# Designing a minibinder against an HxlR family regulator

How do you grip a surface crowded with arginine and lysine? Their long, flexible side chains invite salt bridges, but charged groups give up water at a cost, and the small nonpolar patches between them need covering too. That is the problem posed by this site on an HxlR family transcriptional regulator from Actinomycetes.

Target sequence: MRDPVRRAMEICPIEVGVAVAGGDWKMTTVSKLAPGPLRFGELQREVGPVSAKTLTRQLRALETDGVVIRTVYAEVPPRVTYELTEAGMALADIADQLGSWGKKYVGDPADSELRSG

The starting binder is a 63-residue design with two helices: PPPEIEDIINRIISLIREFAEEEEEEEEGEEGGEEEEEREEDRQDFIFILSDFLDELYEALQA

Modelled complex:
């Protein structure tokens, strides 16, 4: 667990969630891993216009925080997959709700008259 | 050529360009142990990512 995550509990449990999930592409990555394990290229395609450097750094942070498991298969060359832990699956549930909120917040183009903003 | 192969090739090119930029910064006399450790981890990840893209390319070429 990274130090910012550990220290966030001293403030409020909500701040733990923000520290874990608040980085670029992290919640999207968690959401895209919910159906099952993916290889890096598959995950990058699912997440969208994220660079490989950014994605691998976010995955390392998620792995350190116990949200993602990186599995290295002893092959030649090694095959690597990423999947959610139990904690990561719970966070994926939250990601789905956040996505639903975001969709209503900006509105469907066809339903723009419902938007208060 | 199939669109899948073009996509994989473009991802390999982007990967190489991105990590070449990092190597240029390192050659300019980087300092700080934590930054060096992160770059070493990036280099290790680069090898796995490139290997993964090459496997995808090989499989696509077999189709």
């Amino acid at each position: 667990m990274r130090d910012p995550v550990r220290r966030a509990m001293e403030i409020c449990p909500i701040e733990v969630g923000v520290a874990v999930a608040g980085g670029d592409w992290k919640m999207t990555t968690v959401s895209k891993l919910a159906p099952g394990p993916l290889r890096f290229g598959e995950l990058q395609r699912e997440v969208g216009p994220v660079s490989a450097k950014t994605l691998t750094r976010q995955l390392r942070a998620l792995e350190t925080d116990g949200v993602v498991i990186r599995t290295v298969y002893a092959e030649v060359p090694p095959r690597v997959t990423y999947e959610l832990t139990e904690a990561g699956m719970a966070l994926a549930d939250i990601a789905d709700q956040l996505g639903s909120w975001g969709k209503k917040y900006v509105g469907d183009p066809a339903d723009s008259e419902l938007r208060s903003g | 050529p199939p669109p899948e192969i073009e996509d994989i090739i473009n991802r390999i090119i982007s990967l190489i360009r991105e990590f070449a930029e990092e190597e240029e910064e390192e050659e300019e006399g980087e300092e700080g142990g934590e930054e060096e450790e992160e770059r070493e981890e990036d280099r290790q990840d680069f090898i796995f990512i490139l290997s993964d893209f090459l496997d995808e390319l090989y499989e696509a070429l077999q189709a």

All structures and outcomes here are computed predictions, with no experiment behind them. Each variant is built on and compared with the reference, meaning the best design so far. Changes always refer to binder residues.

## 1. L15→G and E59→T

The predicted outcome of L15→G with E59→T is a loss in target engagement. Position 15, in the first helix, only grazes target A52 either way. In the second helix, threonine gives up E59's salt bridge to target R39. That missing charge could be responsible, as could glycine's tendency to loosen helices.

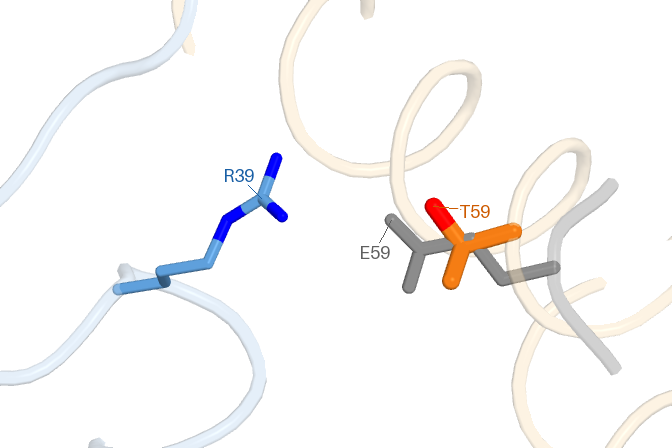
E59→T beside target R39, with the old side chain gray, the new one orange and target residues blue, as in all the close-ups. Each close-up shows one of several predicted models, with close polar atoms joined by dashes; some don't hold up in repeat predictions, and the text doesn't count them.

## 2. F48→W

Upon F48→W, the complex is predicted to form about as readily. In the second helix, F48 rests against target R70, P78 and V80. Tryptophan keeps R70 and V80 and trades P78 for V72, suggesting room for a larger ring but no reward for it. The reference stays.

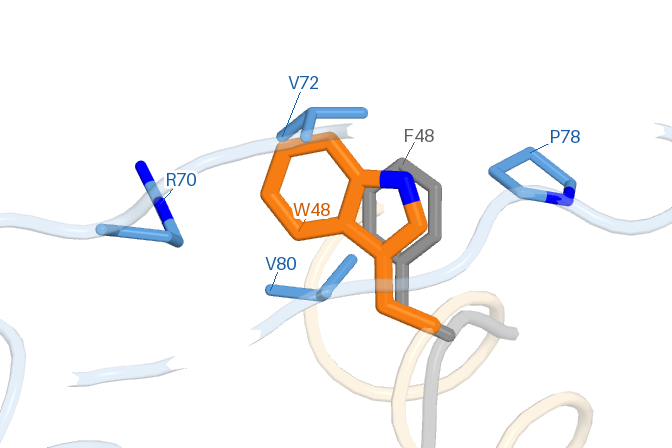
F48→W with target R70, V72, P78 and V80.

## 3. F19→M and E38→Q

Carrying F19→M and E38→Q, the binder is greatly impaired in predicted binding. In the reference, F19 lies against target K53 and E38 forms a salt bridge with target R57. The variant lacks both the ring and the charge and cannot be placed reliably, so either loss may matter.

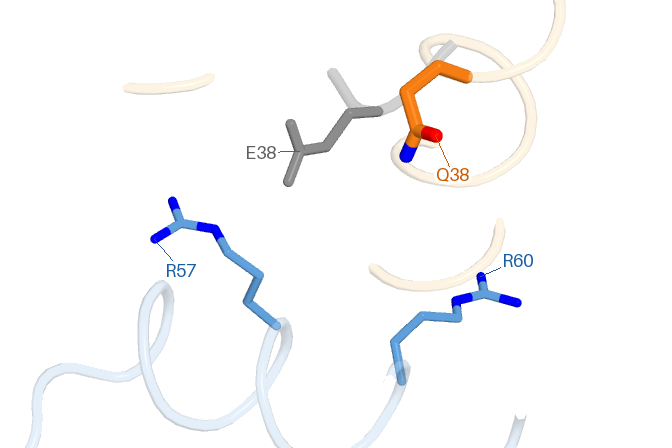
E38→Q with target R57 and R60.

## 4. F48→P

For modelled engagement, F48→P is a large loss. No dependable complex emerges. Proline removes the ring that covers target R70, P78 and V80, and lacks the backbone NH a helix needs, so it probably distorts the binder's main contact helix too.

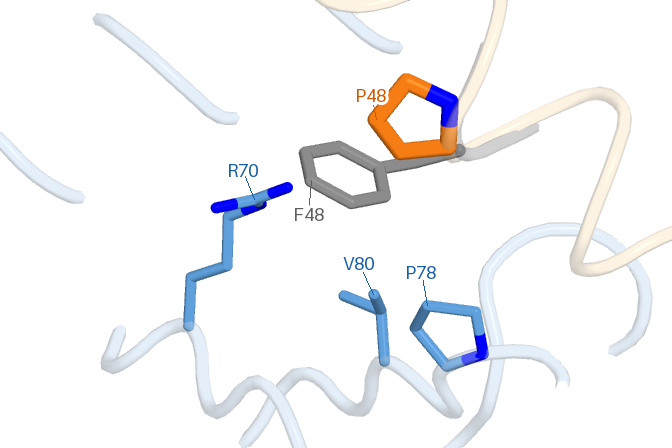
F48→P with target R70, P78 and V80.

## 5. F19→D and E38→N

With F19→D and E38→N, the complex is expected to form far less readily. Its geometry is uncertain. Aspartate could in principle pair with target K53, but that evidently does not make up for losing F19's ring and E38's salt bridge to target R57 together.

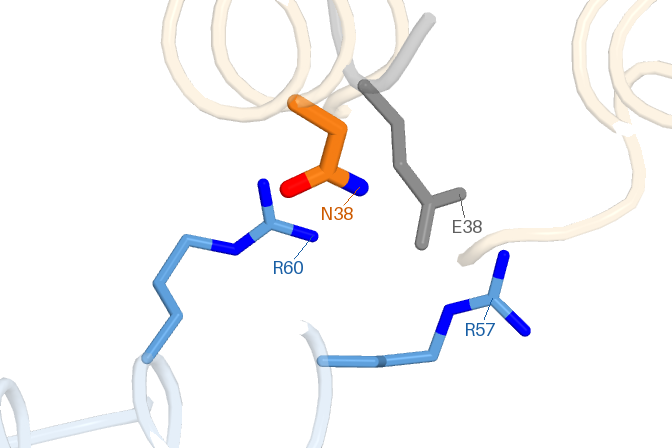
E38→N with target R57 and R60.

## 6. D45→N and E56→K

Carrying D45→N and E56→K, the binder is much weaker in predicted binding. Reference D45 hydrogen-bonds to target T56 and forms salt bridges with R60 and R70, while E56 pairs with target R45. Neutralizing one acid and reversing the other plausibly spoils the charge match, though no trustworthy pose is available to separate their effects.

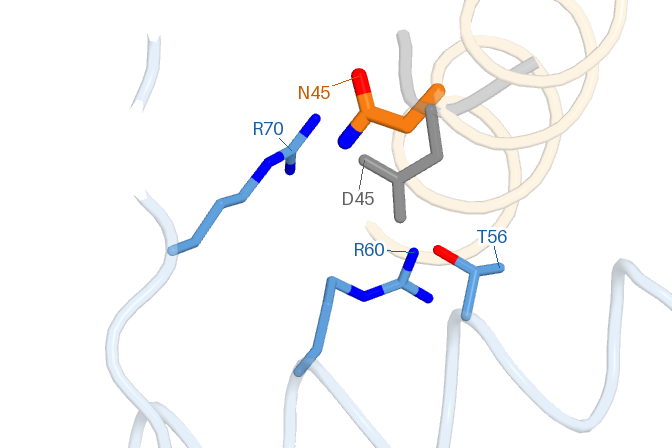
D45→N with target T56, R60 and R70, the variant laid onto the earlier design's pose.

## 7. E18→Y and D52→A

The computed result of E18→Y with D52→A is a large loss of engagement. Binder E18 hydrogen-bonds to target S51 and the backbone of A52 and K53. Binder D52 pairs with target R39 and bonds to the G41 backbone. Removing both carboxylates leaves no convincing placement, and neither change can be singled out.

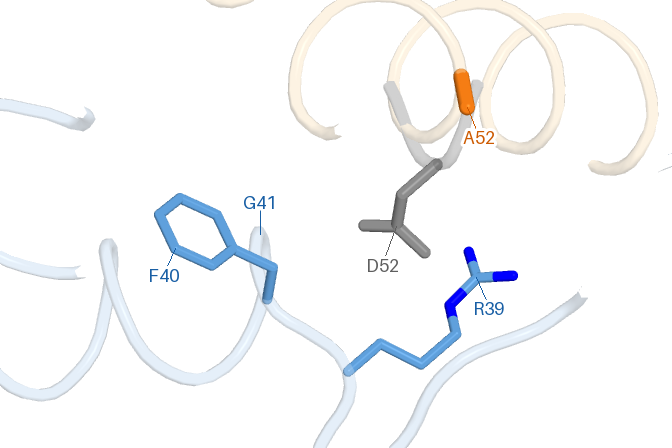
D52→A with target R39, F40 and G41, the variant laid onto the earlier design's pose.

## 8. I49→Q

Upon I49→Q, the complex is predicted to form less readily. I49, in the second helix, nestles against target F40 and T56. The variant's pose is unreliable, but a polar amide is probably a poor substitute for hydrocarbon on this patch.

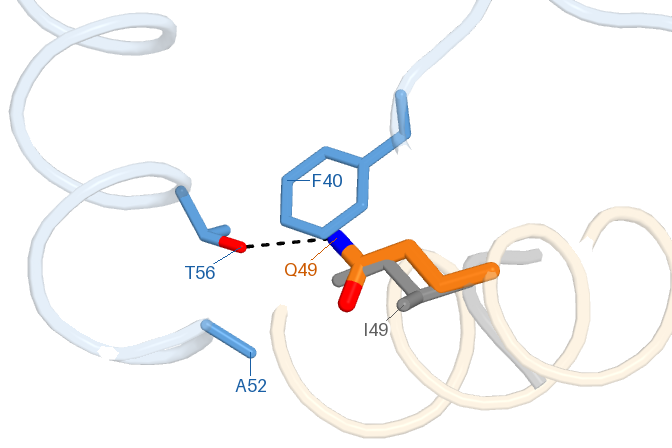
I49→Q with target F40, A52 and T56.

## 9. E18→N

Carrying E18→N alone, the binder is severely impaired in modelled binding. It finds no well-defined position on the target. Asparagine is shorter than glutamate and neutral, so it may lack both the reach and the charge to engage the target's backbone at A52 and K53.

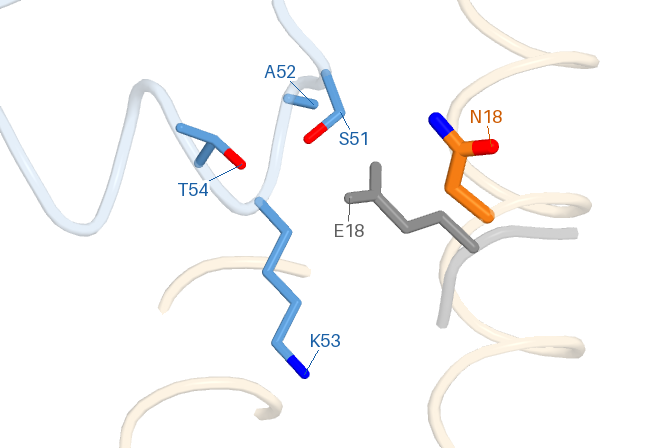
E18→N with target S51, A52, K53 and T54.

## 10. E18→R

E18→R is a large loss for predicted engagement. Again the placement is uncertain. Arginine has length, but it puts a positive hydrogen-bond donor beside target K53, where glutamate offers a negative acceptor. Reach alone appears insufficient.

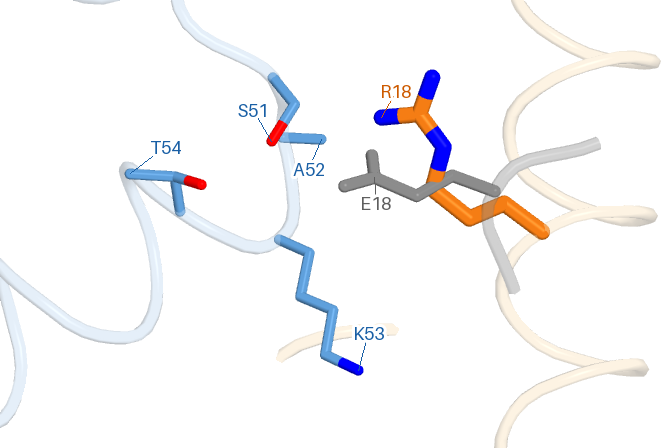
E18→R with target S51, A52, K53 and T54.

## 11. S51→Y

With S51→Y, the complex is expected to form less readily. Binder S51 only brushes the target loop at P77 and P78, whereas tyrosine settles against both prolines. Elsewhere, binder F19 and E38 lose their packing against target K53 and R57. The added bulk may shift the binder, sacrificing more than it gains.

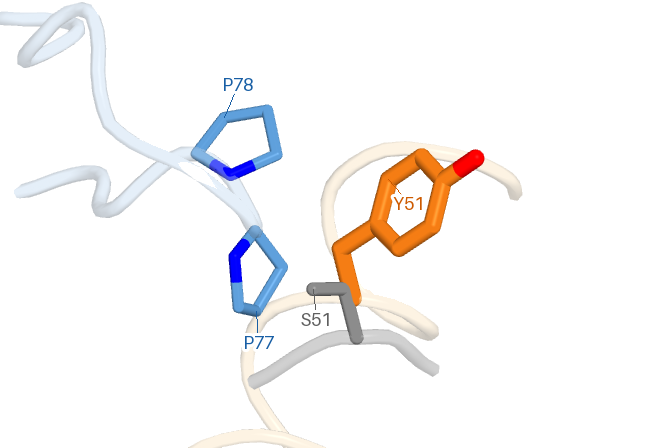
S51→Y with target P77 and P78.

## 12. E41→Q

Carrying E41→Q, the binder is improved in predicted binding. In the second helix, glutamine still lies along target R60, with a hydrogen bond replacing the salt bridge. Binder D42 and D45 already pair with that arginine, so E41's charge may be surplus, and removing it could ease repulsion among the acids. This variant becomes the reference.

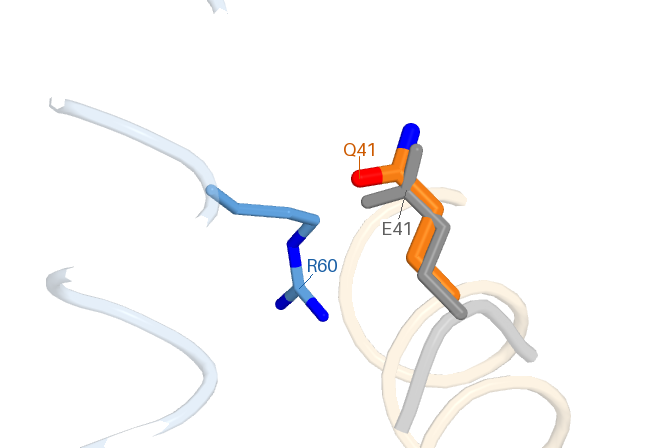
E41→Q with target R60.

## 13. E18→D and E59→D

The modelled outcome of E18→D with E59→D is a loss in engagement. Both changes keep the charge but shorten the side chain. D18 retains only a backbone hydrogen bond with target K53, losing S51, and D59 no longer holds target R39. Reach seems to matter at one or both positions.

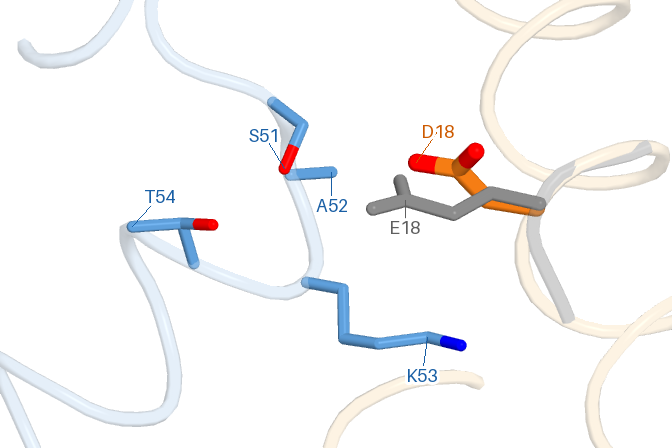
E18→D with target S51, A52, K53 and T54.

## 14. E28→K

Upon E28→K, the complex is predicted to form about as readily. Neither side chain at this first-helix position makes lasting contact with the target, which likely explains why even a charge reversal is tolerated. The reference keeps E28.

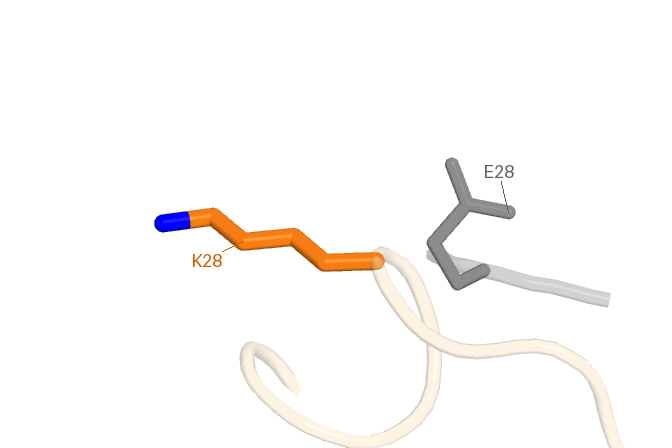
E28→K, with the old binder laid onto the new pose and no target residue close enough to draw.

## 15. R11→Q and F48→L

Carrying R11→Q and F48→L, the binder is improved in computed binding. R11, in the first helix, hydrogen-bonds to target Q44 but sits near the like-charged R45. Glutamine keeps the Q44 bond and adds bonds to R45 and the G41 backbone. L48 stays against target R70 and exchanges V80 for V72.

Some hydrogen bonds elsewhere disappear, including binder E18's to target S51. Relief of repulsion is an attractive explanation for the gain, but neither change is tested alone. Both enter the reference.

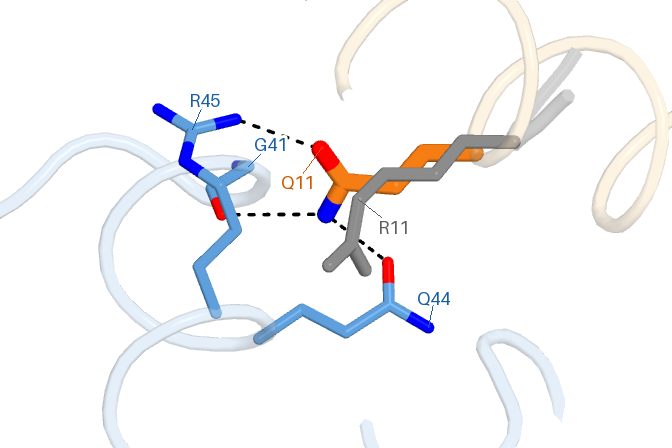
R11→Q with target G41, Q44 and R45.

## 16. L15→N

For predicted engagement, L15→N is an improvement. Asparagine preserves the contact leucine now makes with target A52 and adds a hydrogen bond to Q44, which glycine's missing side chain could not offer. The first helix also redistributes its contacts: E18 withdraws from target S51 and A52, E22 bonds to S51, and F19 and E23 engage K53. The gain may reflect this whole rearrangement. N15 is carried forward.

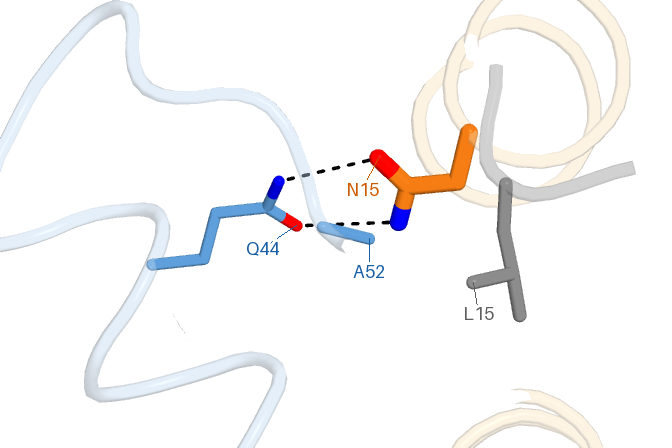
L15→N with target Q44 and A52.

## 17. D52→M

Upon D52→M, the complex is expected to form far less readily. Binder D52 forms a salt bridge with target R39 and hydrogen bonds involving the backbone at R39 and V80. Methionine keeps only its packing against V80, suggesting that nonpolar contact cannot replace this polar network. The reference keeps D52.

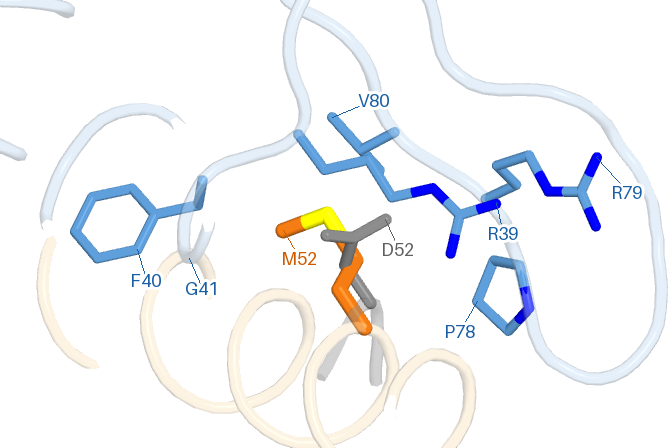
D52→M with target R39, F40, G41, P78, R79 and V80.

## The resulting design

The best design overall is variant 16, which combines R11→Q, L15→N, E41→Q and F48→L. Its modelled interface is confident, and its predicted binding is far better than that of the starting design.

Final sequence: PPPEIEDIINQIISNIREFAEEEEEEEEGEEGGEEEEEREQDRQDFILILSDFLDELYEALQA

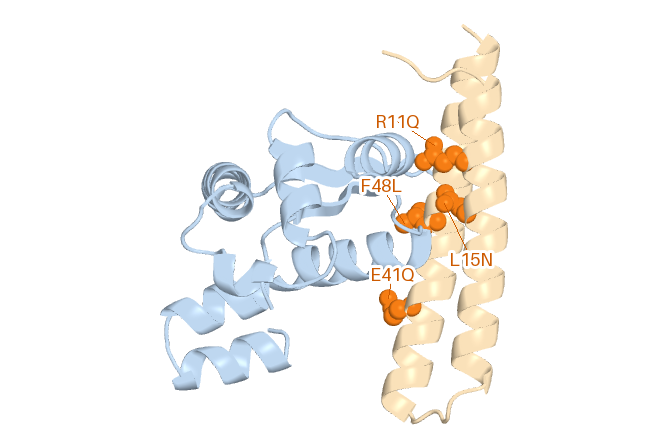
The whole final complex, with the target pale blue, the binder pale orange and the side chains that differ from the start as orange spheres.

## What this target wants from a binder

The predictions favor well-placed acids along the binder's second helix. D52, facing target R39, has the most direct support. Binder E38, D42 and D45 meet target R57, R60 and R70, while E56 and E59 meet R45 and R39, though none of these is tested alone.

Between the charges, the models favor nonpolar side chains. Binder I49 and F53 cover the patch around target F40, and position 48 accommodates phenylalanine, tryptophan or, alongside Q11, leucine. Neutral amides suit binder positions 11 and 15, near target Q44, and position 41, where R60 already has acidic partners.

Near target S51 and K53, the first helix supplies F19 and glutamates. Every variant replacing E18 fares worse in prediction, although E22 and E23 make the polar contacts there in the final model.

The predictions argue against proline at binder position 48, a polar amide at 49, a bulky ring at 51 and loss of the carboxylate at 52. They also suggest caution in shortening contacting glutamates or placing positive charge directly opposite the target's basic residues.